Side-chain chemistry at a nanobody interface with a Bradyrhizobium integrase

A surface that mixes charged side chains, nonpolar patches and exposed backbone asks a binder to cover hydrocarbon while compensating every polar group that it removes from water. This was the problem posed by a site formed from helix, strand and loop on a site-specific integrase/recombinase from Bradyrhizobium. All structures and binding outcomes described here were computed, not measured.

The target sequence was: MILTDRLCEKRVAQRTKFYDRKCPGLYVSITAAGVATFSFKFTDRQTGKQRTGWLGIYNPETFTVEDARSKVYGLKAMGARPWPRPSATRRL

The starting nanobody (VHH) was: QLQLVESGGGLVQAGGSMRLSCAASGTIDNYFMGWHRQAPGKQRELVAKIGLFTIHYDDSVKGRFTISRDNTKNTVYLQMNSLKVEDTAVYYCAAEGLIGQDWDYWGQGTQVTVSS

Folding the sequences together gives this model.
Amino acid sequence: MILTDRLCEKRVAQRTKFYDRKCPGLYVSITAAGVATFSFKFTDRQTGKQRTGWLGIYNPETFTVEDARSKVYGLKAMGARPWPRPSATRRL
Amino acid sequence: QLQLVESGGGLVQAGGSMRLSCAASGTIDNYFMGWHRQAPGKQRELVAKIGLFTIHYDDSVKGRFTISRDNTKNTVYLQMNSLKVEDTAVYYCAAEGLIGQDWDYWGQGTQVTVSS
């Protein structure tokens, strides 16, 4: 599907992932509590494994679907270099 | 490695205006950019944040400060109007990482001093 801000504001019965057709690899995970979190799925060129990069939490004023797409476009523009990993200090 | 350099700081009278600039060493097209400030004895605080389509201001500067970007020049601006003595601080330009929502890249800062 094509992700929209309206989708990110919906309630779901259980945690559900929606992949963006406009920006391949981008998805939003929406919890039953209504928290929408964007991630980017990519293949780590050094290991050949699929990895997921955390992009941010949906907020209608500060972090929209188009903002998440922009981050992915920036990551794709980095080319063949290894994708950055989330900082360990920022996971907790 | 994205490098950021601030300019435009200095001394200004209360009620005056000042424009800060932040030059980036590379493309900023897909980065969230922000201005932070640190007053003497206080913690660094976010002043303004600009994404591709979103802008956020701290409540203390709403209506007085305007953040903008020129992606063709890899430059971010902070227009500061109606300046107050409490706006006195070192102002830092920063860029949010593409992975996560943390400020990964920082300038060295520029001093802004507002005199009464």

Residues were numbered sequentially along each chain, without an antibody numbering scheme. In the starting model, the nanobody's CDR1 and CDR2 loops lay against the target between Thr62 and Lys71, while CDR3 met target Lys71, Leu75 and the strand around Trp54. Each mutant was made from, and compared with, the best design so far, termed the current lead.

With Phe32→Gln, Thr54→Arg and Ile99→Gln, recognition of the target was predicted to deteriorate sharply. In the lead, Phe32 had rested against target Phe63, Asp67 and Lys71, Thr54 had hydrogen-bonded to target Asp67, and Ile99 had covered target Leu75 and Pro84. The mutant could not be placed reliably. Making two nonpolar contacts polar was a plausible cause, although the bulky arginine could also have contributed.

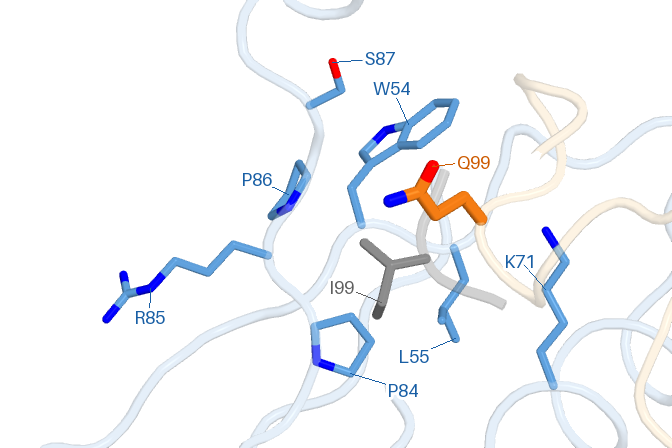
Ile99→Gln overlaid on the earlier pose, with the old side chain gray, the new one orange and target residues, including Trp54, Leu55 and Pro84, blue. Here and below, any dashes link polar atoms that lie close in one sampled model; the text goes by what most predictions agree on, which may be fewer bonds.

For Gly51→Phe with Gln101→Asn, predicted binding fell far below that of the current lead. Binder Gly51 had made no stable contact, whereas Gln101 had lain against target Trp54 and Gly56 and hydrogen-bonded to the backbone of target Ile57. No dependable complex emerged to distinguish crowding by the new ring from a poor fit of the shorter amide.

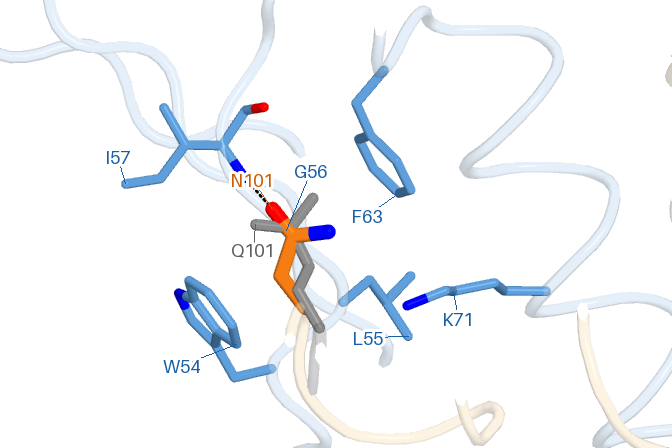
Gln101→Asn beside target Trp54, Gly56 and Ile57.

Given Ile99→Phe and Asp102→Ile, the nanobody was expected to bind about as well as before. Phe99 kept the contacts with target Leu75 and Pro84 and added target Phe40, Phe42, Gly53, Leu55 and Pro86. Ile102 reached target Arg91, where the aspartate had lacked a regular partner. The broader contact brought no evident advantage, and neither replacement was retained.

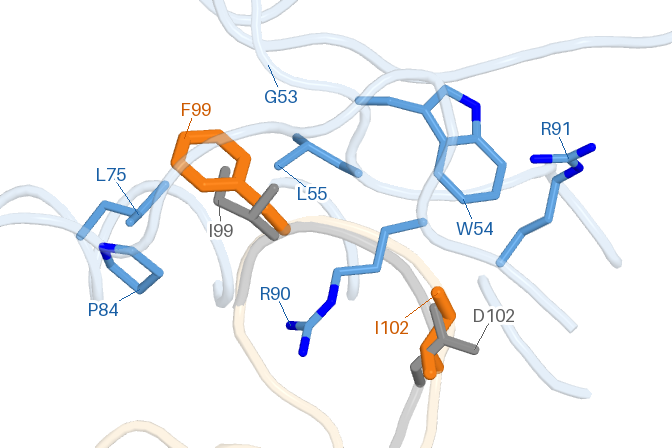
Ile99→Phe and Asp102→Ile with target Leu55, Leu75, Pro84 and Arg91.

When Leu52→Arg and Ile99→Thr were introduced, modelled recognition worsened greatly. Binder Leu52 had touched target Ser70, and Ile99 had occupied the nonpolar surface at target Leu75 and Pro84. The smaller, more polar threonine probably suited that surface poorly, but the mutant's placement was uncertain and the arginine's effect could not be separated.

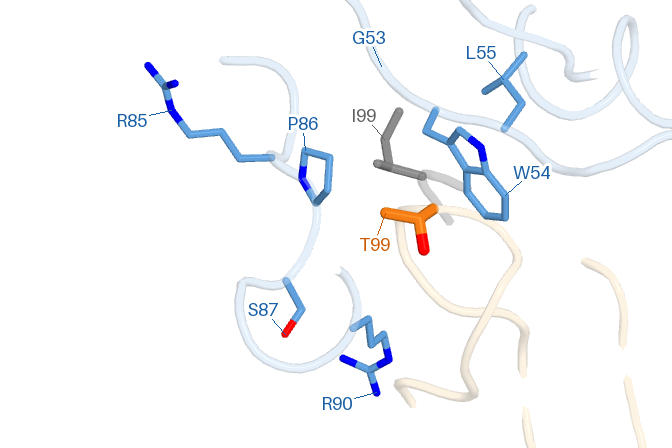
Ile99→Thr superimposed on the earlier pose, near target Gly53, Trp54 and Leu55.

The pair Asp29→Leu and Ile55→Leu left predicted binding essentially level with the current lead. Neither binder position engaged the target consistently before or after replacement, so the added hydrophobicity at position 29 apparently had nothing to cover. The starting design remained the lead.

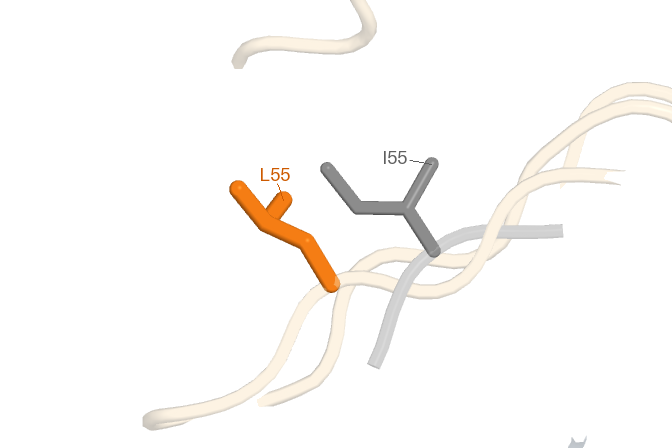
Ile55→Leu, with no target residue near enough to be drawn.

A nanobody carrying Asn30→Tyr, Phe32→Trp and Phe53→Glu was expected to bind far worse. Binder Asn30 and Phe53 had only grazed target Gly74 and Glu66, respectively, while Phe32 had sat among target Phe63, Asp67 and Lys71. Larger rings might have crowded the helix, and glutamate might have been repelled by target Glu66, but there was no trustworthy structure to test either idea.

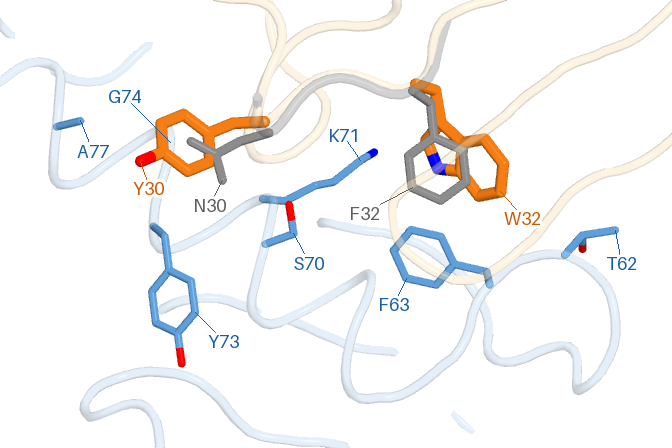
Phe32→Trp and Asn30→Tyr laid onto the earlier pose, with target Phe63, Lys71 and Gly74.

With His56→Gly and Gly97→Gln, computed recognition declined steeply. The first replacement removed a ring that had leaned on target Thr62, and the second added a side chain where the binder's backbone had hydrogen-bonded to target Lys71. Either lost packing or a disturbed loop could have accounted for the absence of a well-defined complex.

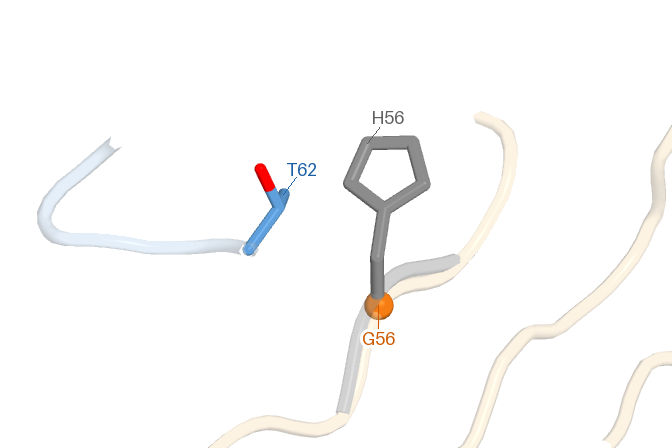
His56→Gly overlaid on the earlier pose beside target Thr62.

For Glu96→Gln with Gly97→Pro, predicted binding improved on the current lead. The salt bridge from binder position 96 to target Lys71 became a neutral hydrogen bond, and Pro97 only brushed that lysine, where glycine had made a backbone hydrogen bond. Binder Phe32 also lost contact with target Phe63. These contacts did not explain the gain, though proline may have restricted CDR3 to a useful shape. Both replacements were carried forward.

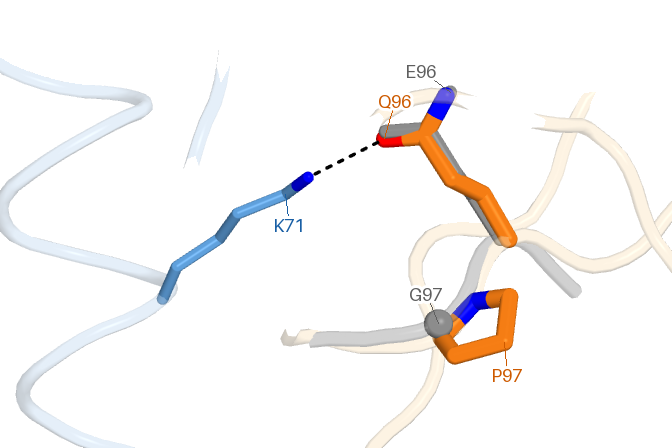
Glu96→Gln and Gly97→Pro next to target Lys71.

Given His56→Tyr and Gln101→Ser, the nanobody was predicted to bind much more poorly. In the lead, His56 had contacted target Thr62 and hydrogen-bonded to target Asp67 and the Glu61 backbone, while Gln101 had engaged target Trp54, Gly56 and Ile57. The mutant had no credible placement. Tyrosine was unlikely to reproduce the hydrogen-bond geometry of an imidazole, although serine may have shared responsibility.

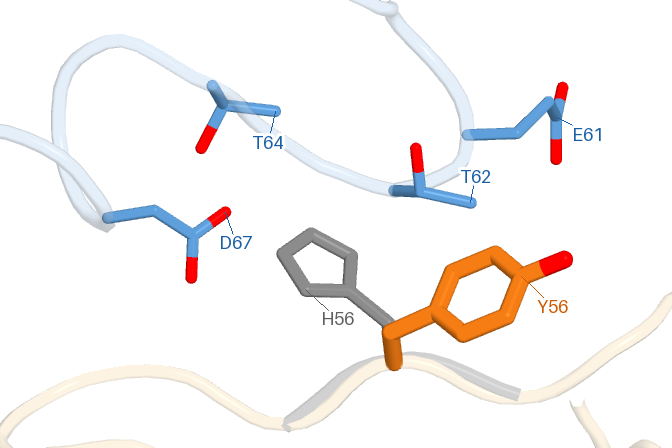
His56→Tyr laid onto the earlier pose, near target Glu61, Thr62 and Asp67.

After Asn30→Tyr, Thr54→Ser and Gln101→Asn, modelled recognition deteriorated severely. Binder Asn30 had touched target Met78, Thr54 had met target Glu66 and hydrogen-bonded to target Asp67, and Gln101 had reached the backbone of target Ile57. Serine and asparagine preserved the hydroxyl and amide groups but altered shape or reach. Without a reliable complex, the loss could not be assigned among the three.

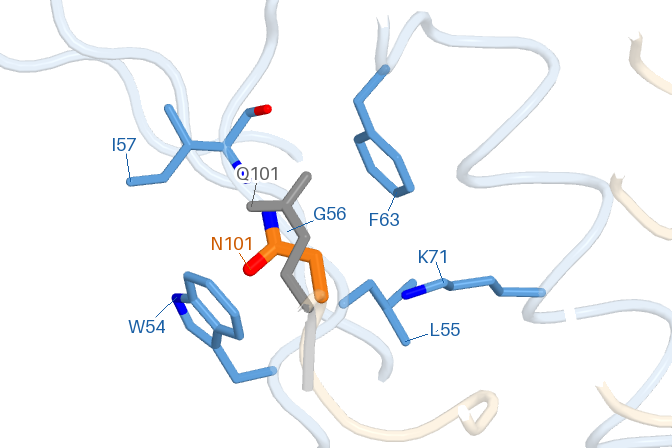
Gln101→Asn superimposed on the earlier pose, with target Trp54, Gly56 and Ile57.

The combination of Lys49→Val and Leu98→Trp put predicted binding far behind the current lead. Binder Lys49 had hydrogen-bonded to the backbone of target Thr62, which a valine side chain could not do. Binder Leu98 had fitted against target Lys71, Gly74 and Leu75, where an indole may have been too large. No convincing new arrangement was found.

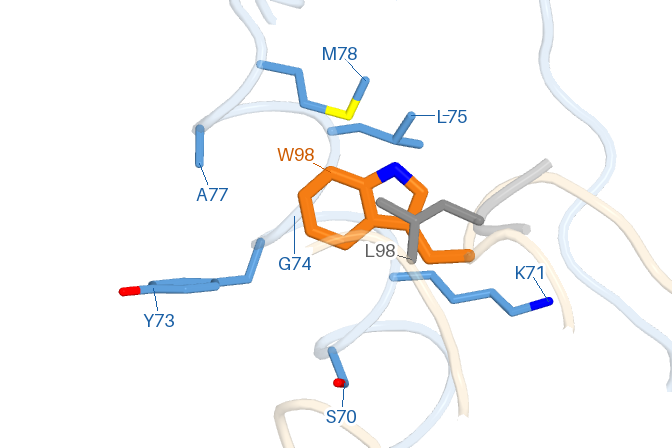
Leu98→Trp overlaid on the earlier pose, against target Lys71, Gly74 and Leu75.

A nanobody given Leu52→Tyr and Ile99→Leu was expected to bind better. Tyr52 preserved a backbone hydrogen bond to target Ser70 and contact with target Tyr73, and extended its packing to target Ser70, Gly74 and Ala77. These small helix residues plausibly left room for a flat ring. Leu99 kept target Gly53 and Leu75 and added Trp83. Elsewhere, binder Asp29 and Lys49 gained salt bridges to target Arg81 and Asp67, respectively. Both replacements entered the lead, their separate contributions unresolved.

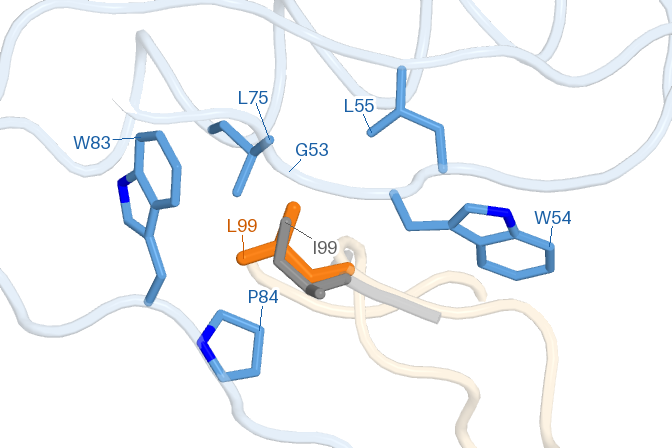
Ile99→Leu, with the old binder laid onto the new pose, near target Gly53, Leu75 and Trp83.

With Gly51→Leu and Gln101→Gly, recognition was predicted to continue largely unaltered. Leu51 settled against target Ser70 and Lys71, where glycine had scarcely reached the serine. Gly101 gave up the hydrogen bond to target Ile57 and only skimmed the strand. Binder Gln96 and Pro97 engaged target Lys71 more closely, but contacts from CDR1 to target Ser70, Arg81 and Pro84 disappeared. Gains and losses seemingly cancelled, and the lead was unchanged.

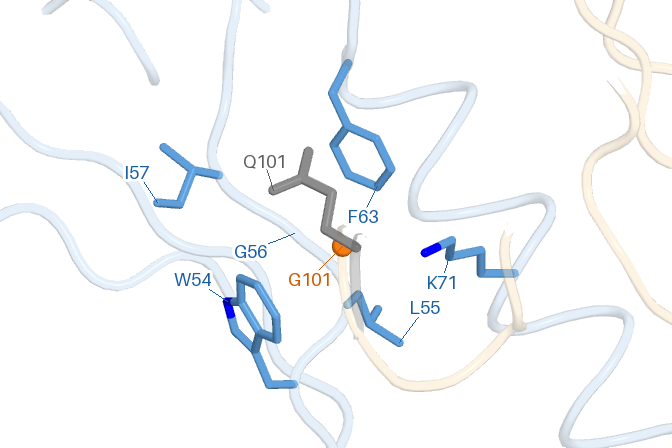
Gln101→Gly alongside target Trp54, Leu55, Gly56 and Ile57.

For Asn30→His with Gln101→Gly, predicted binding was weaker than in the current lead. His30 retained contact with target Met78 and exchanged target Pro84 for packing and a hydrogen bond at target Arg81. Gly101 again relinquished the glutamine's contacts, and binder Asp104 lost a hydrogen bond to target Ser87. The new interactions apparently did not cover these losses, and the mutant was set aside.

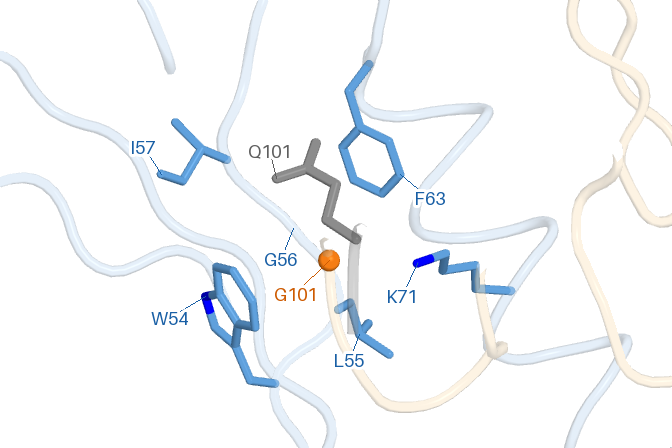
Gln101→Gly with target Trp54, Gly56, Ile57 and Lys71.

Given Asn30→His, Gly51→Leu and Gln101→Gly together, the nanobody was predicted to bind better, and all three were retained. The pose shifted. His30 kept target Met78 but not Pro84, Leu51 lay against target Ser70 and Lys71, and Gly101 made only glancing contacts. Binder Leu46 reached target Thr62, and Gln96 and Pro97 gained packing and a backbone hydrogen bond, respectively, at target Lys71. The salt bridge to target Arg81 and the contacts of binder Phe32 and Tyr52 with target Ser70 were lost.

This mutant differed from each of the preceding two by one residue, so His30 and Leu51 each helped when the other two replacements were present. Leucine plausibly filled space beside the hydrocarbon stem of target Lys71, whereas the histidine's benefit was not evident from its contacts. The effect of Gly101 was not isolated.

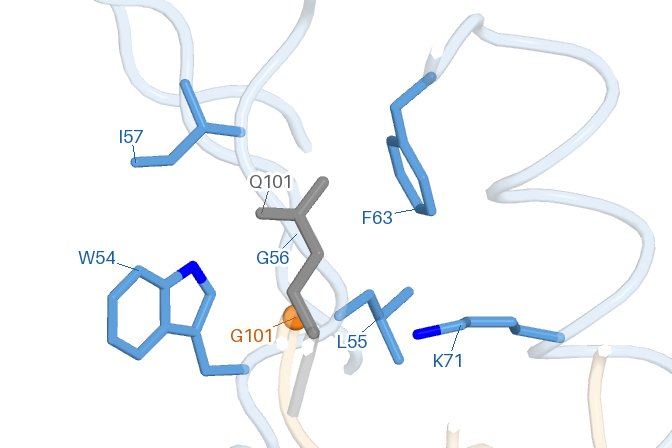
Gln101→Gly near target Leu55, Gly56 and Lys71.

When Lys49→Ser, Thr54→Asn and Gly100→Trp were made, computed recognition fell sharply. Ser49 lost the lysine's salt bridge to target Asp67 and its hydrogen bond to target Thr62. Trp100 kept the backbone pairing with target Trp54 and covered that residue and target Pro86, but lost glycine's bond to target Lys71. Asn54 kept the hydrogen bond to target Ser70 and added others to target Glu66 and Asp67. The additions seemingly could not replace the interactions removed.

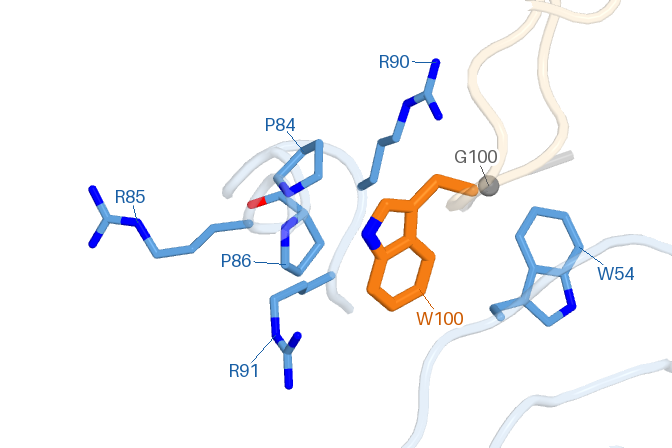
Gly100→Trp, with the old binder laid onto the new pose, beside target Trp54 and Pro86.

For His30→Tyr with Tyr52→Leu, predicted binding dropped far below the current lead. Either ring at binder position 30 touched target Met78. Leu52 kept target Tyr73 but no longer covered Gly74, and binder Thr54 lost contact with target Glu66. Reduced coverage of the helix was a reasonable explanation, although a penalty from Tyr30 could not be excluded.

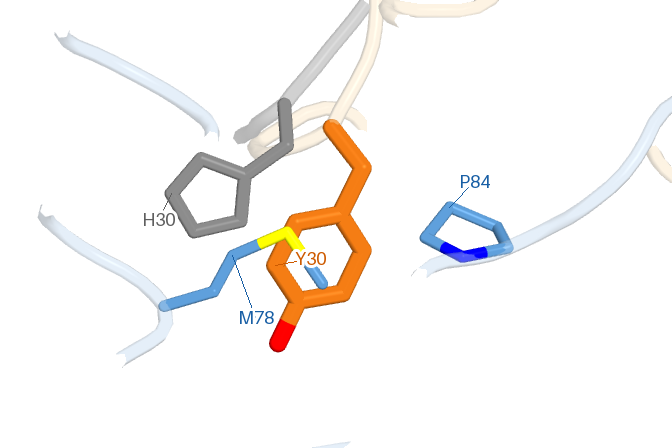
His30→Tyr, with the old binder superimposed on the new pose, near target Met78 and Pro84.

A nanobody bearing His30→Tyr and Phe32→Trp was expected to bind much worse. Tyr30 still met target Met78, and Trp32 added target Ser70 to the phenylalanine's contacts with target Asp67 and Lys71. However, binder Leu51 and Thr54 parted from target Lys71 and Glu66, respectively, suggesting that the enlarged rings gained surface at their neighbors' expense.

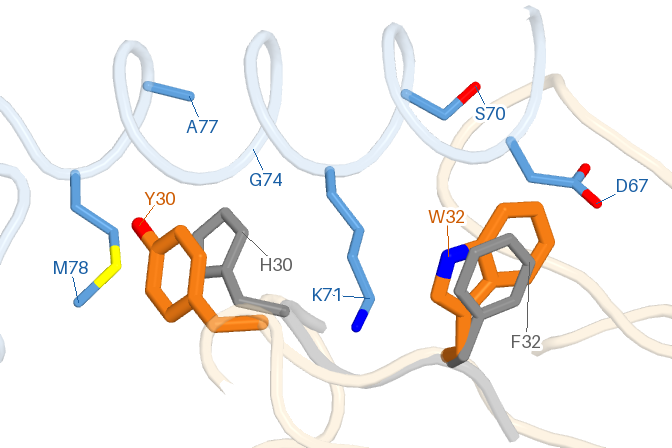
His30→Tyr and Phe32→Trp with target Asp67, Ser70, Lys71 and Met78.

With Leu51→Val and Pro97→Thr, recognition was predicted to deteriorate greatly. Binder Leu51 had rested on target Ser70 and Lys71, and the Pro97 backbone had hydrogen-bonded to the same lysine. Valine may have been too short, and threonine may have altered the loop's shape, but the complex was too uncertain to confirm either inference.

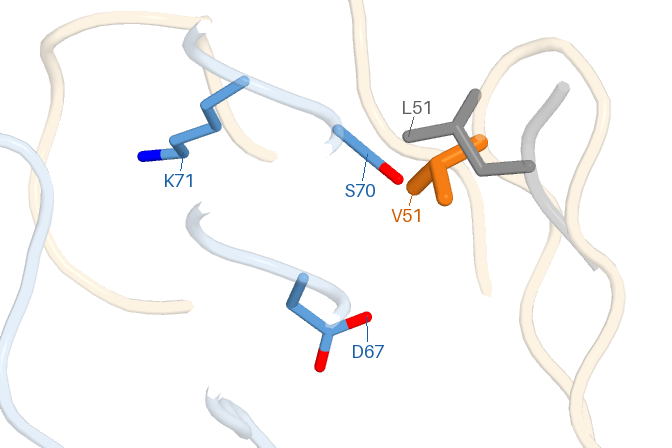
Leu51→Val beside target Asp67, Ser70 and Lys71.

The best design overall combined Asn30→His, Gly51→Leu, Leu52→Tyr, Glu96→Gln, Gly97→Pro, Ile99→Leu and Gln101→Gly. It was predicted to bind far better than the starting nanobody, and its interface was modelled with confidence.

Its sequence was: QLQLVESGGGLVQAGGSMRLSCAASGTIDHYFMGWHRQAPGKQRELVAKILYFTIHYDDSVKGRFTISRDNTKNTVYLQMNSLKVEDTAVYYCAAQPLLGGDWDYWGQGTQVTVSS

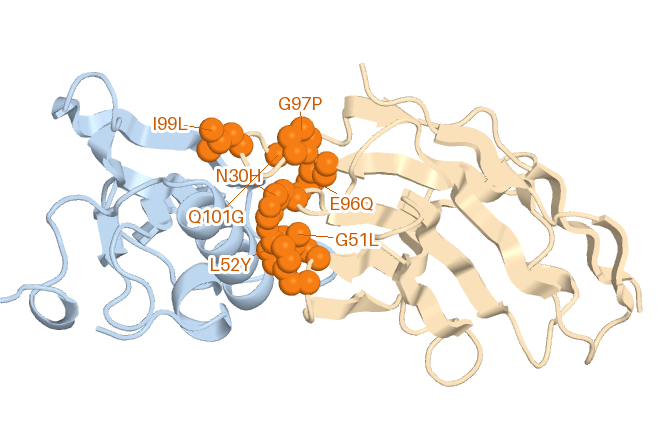
The whole final complex, with the target pale blue, the binder pale orange and side chains that differ from the start as orange spheres.

Taken together, the predictions favored a binder that surrounded target Lys71 with nonpolar packing from Phe32, Leu51 and Leu98 and with neutral hydrogen bonds from Gln96 and the backbones of Pro97 and Gly100. A salt bridge to that lysine was dispensable. Binder Gly100 also paired with the backbone of target Trp54. The polar, acidic stretch from target Glu61 to Ser70 was matched by a cation at binder position 49, a small hydroxyl side chain at 54 and an imidazole at 56. On the less polar surfaces, the favored binder residues were tyrosine at 52 over target Tyr73 and Gly74, a hydrophobic side chain such as leucine at 99 against target Leu75, and histidine at 30 beside target Met78, the last in company with Leu51 and Gly101.

The predictions disfavored mutants containing tryptophan at binder positions 32, 98 or 100, tyrosine at 30, polar residues at 97 or 99, asparagine or serine at 101, or replacements of Lys49, Thr54 or His56. Each of these came with other changes, so the warnings applied most securely to the combinations tested. Across the series, predicted binding appeared to depend more on how neighboring side chains fitted together around the target helix than on how much surface any one of them touched.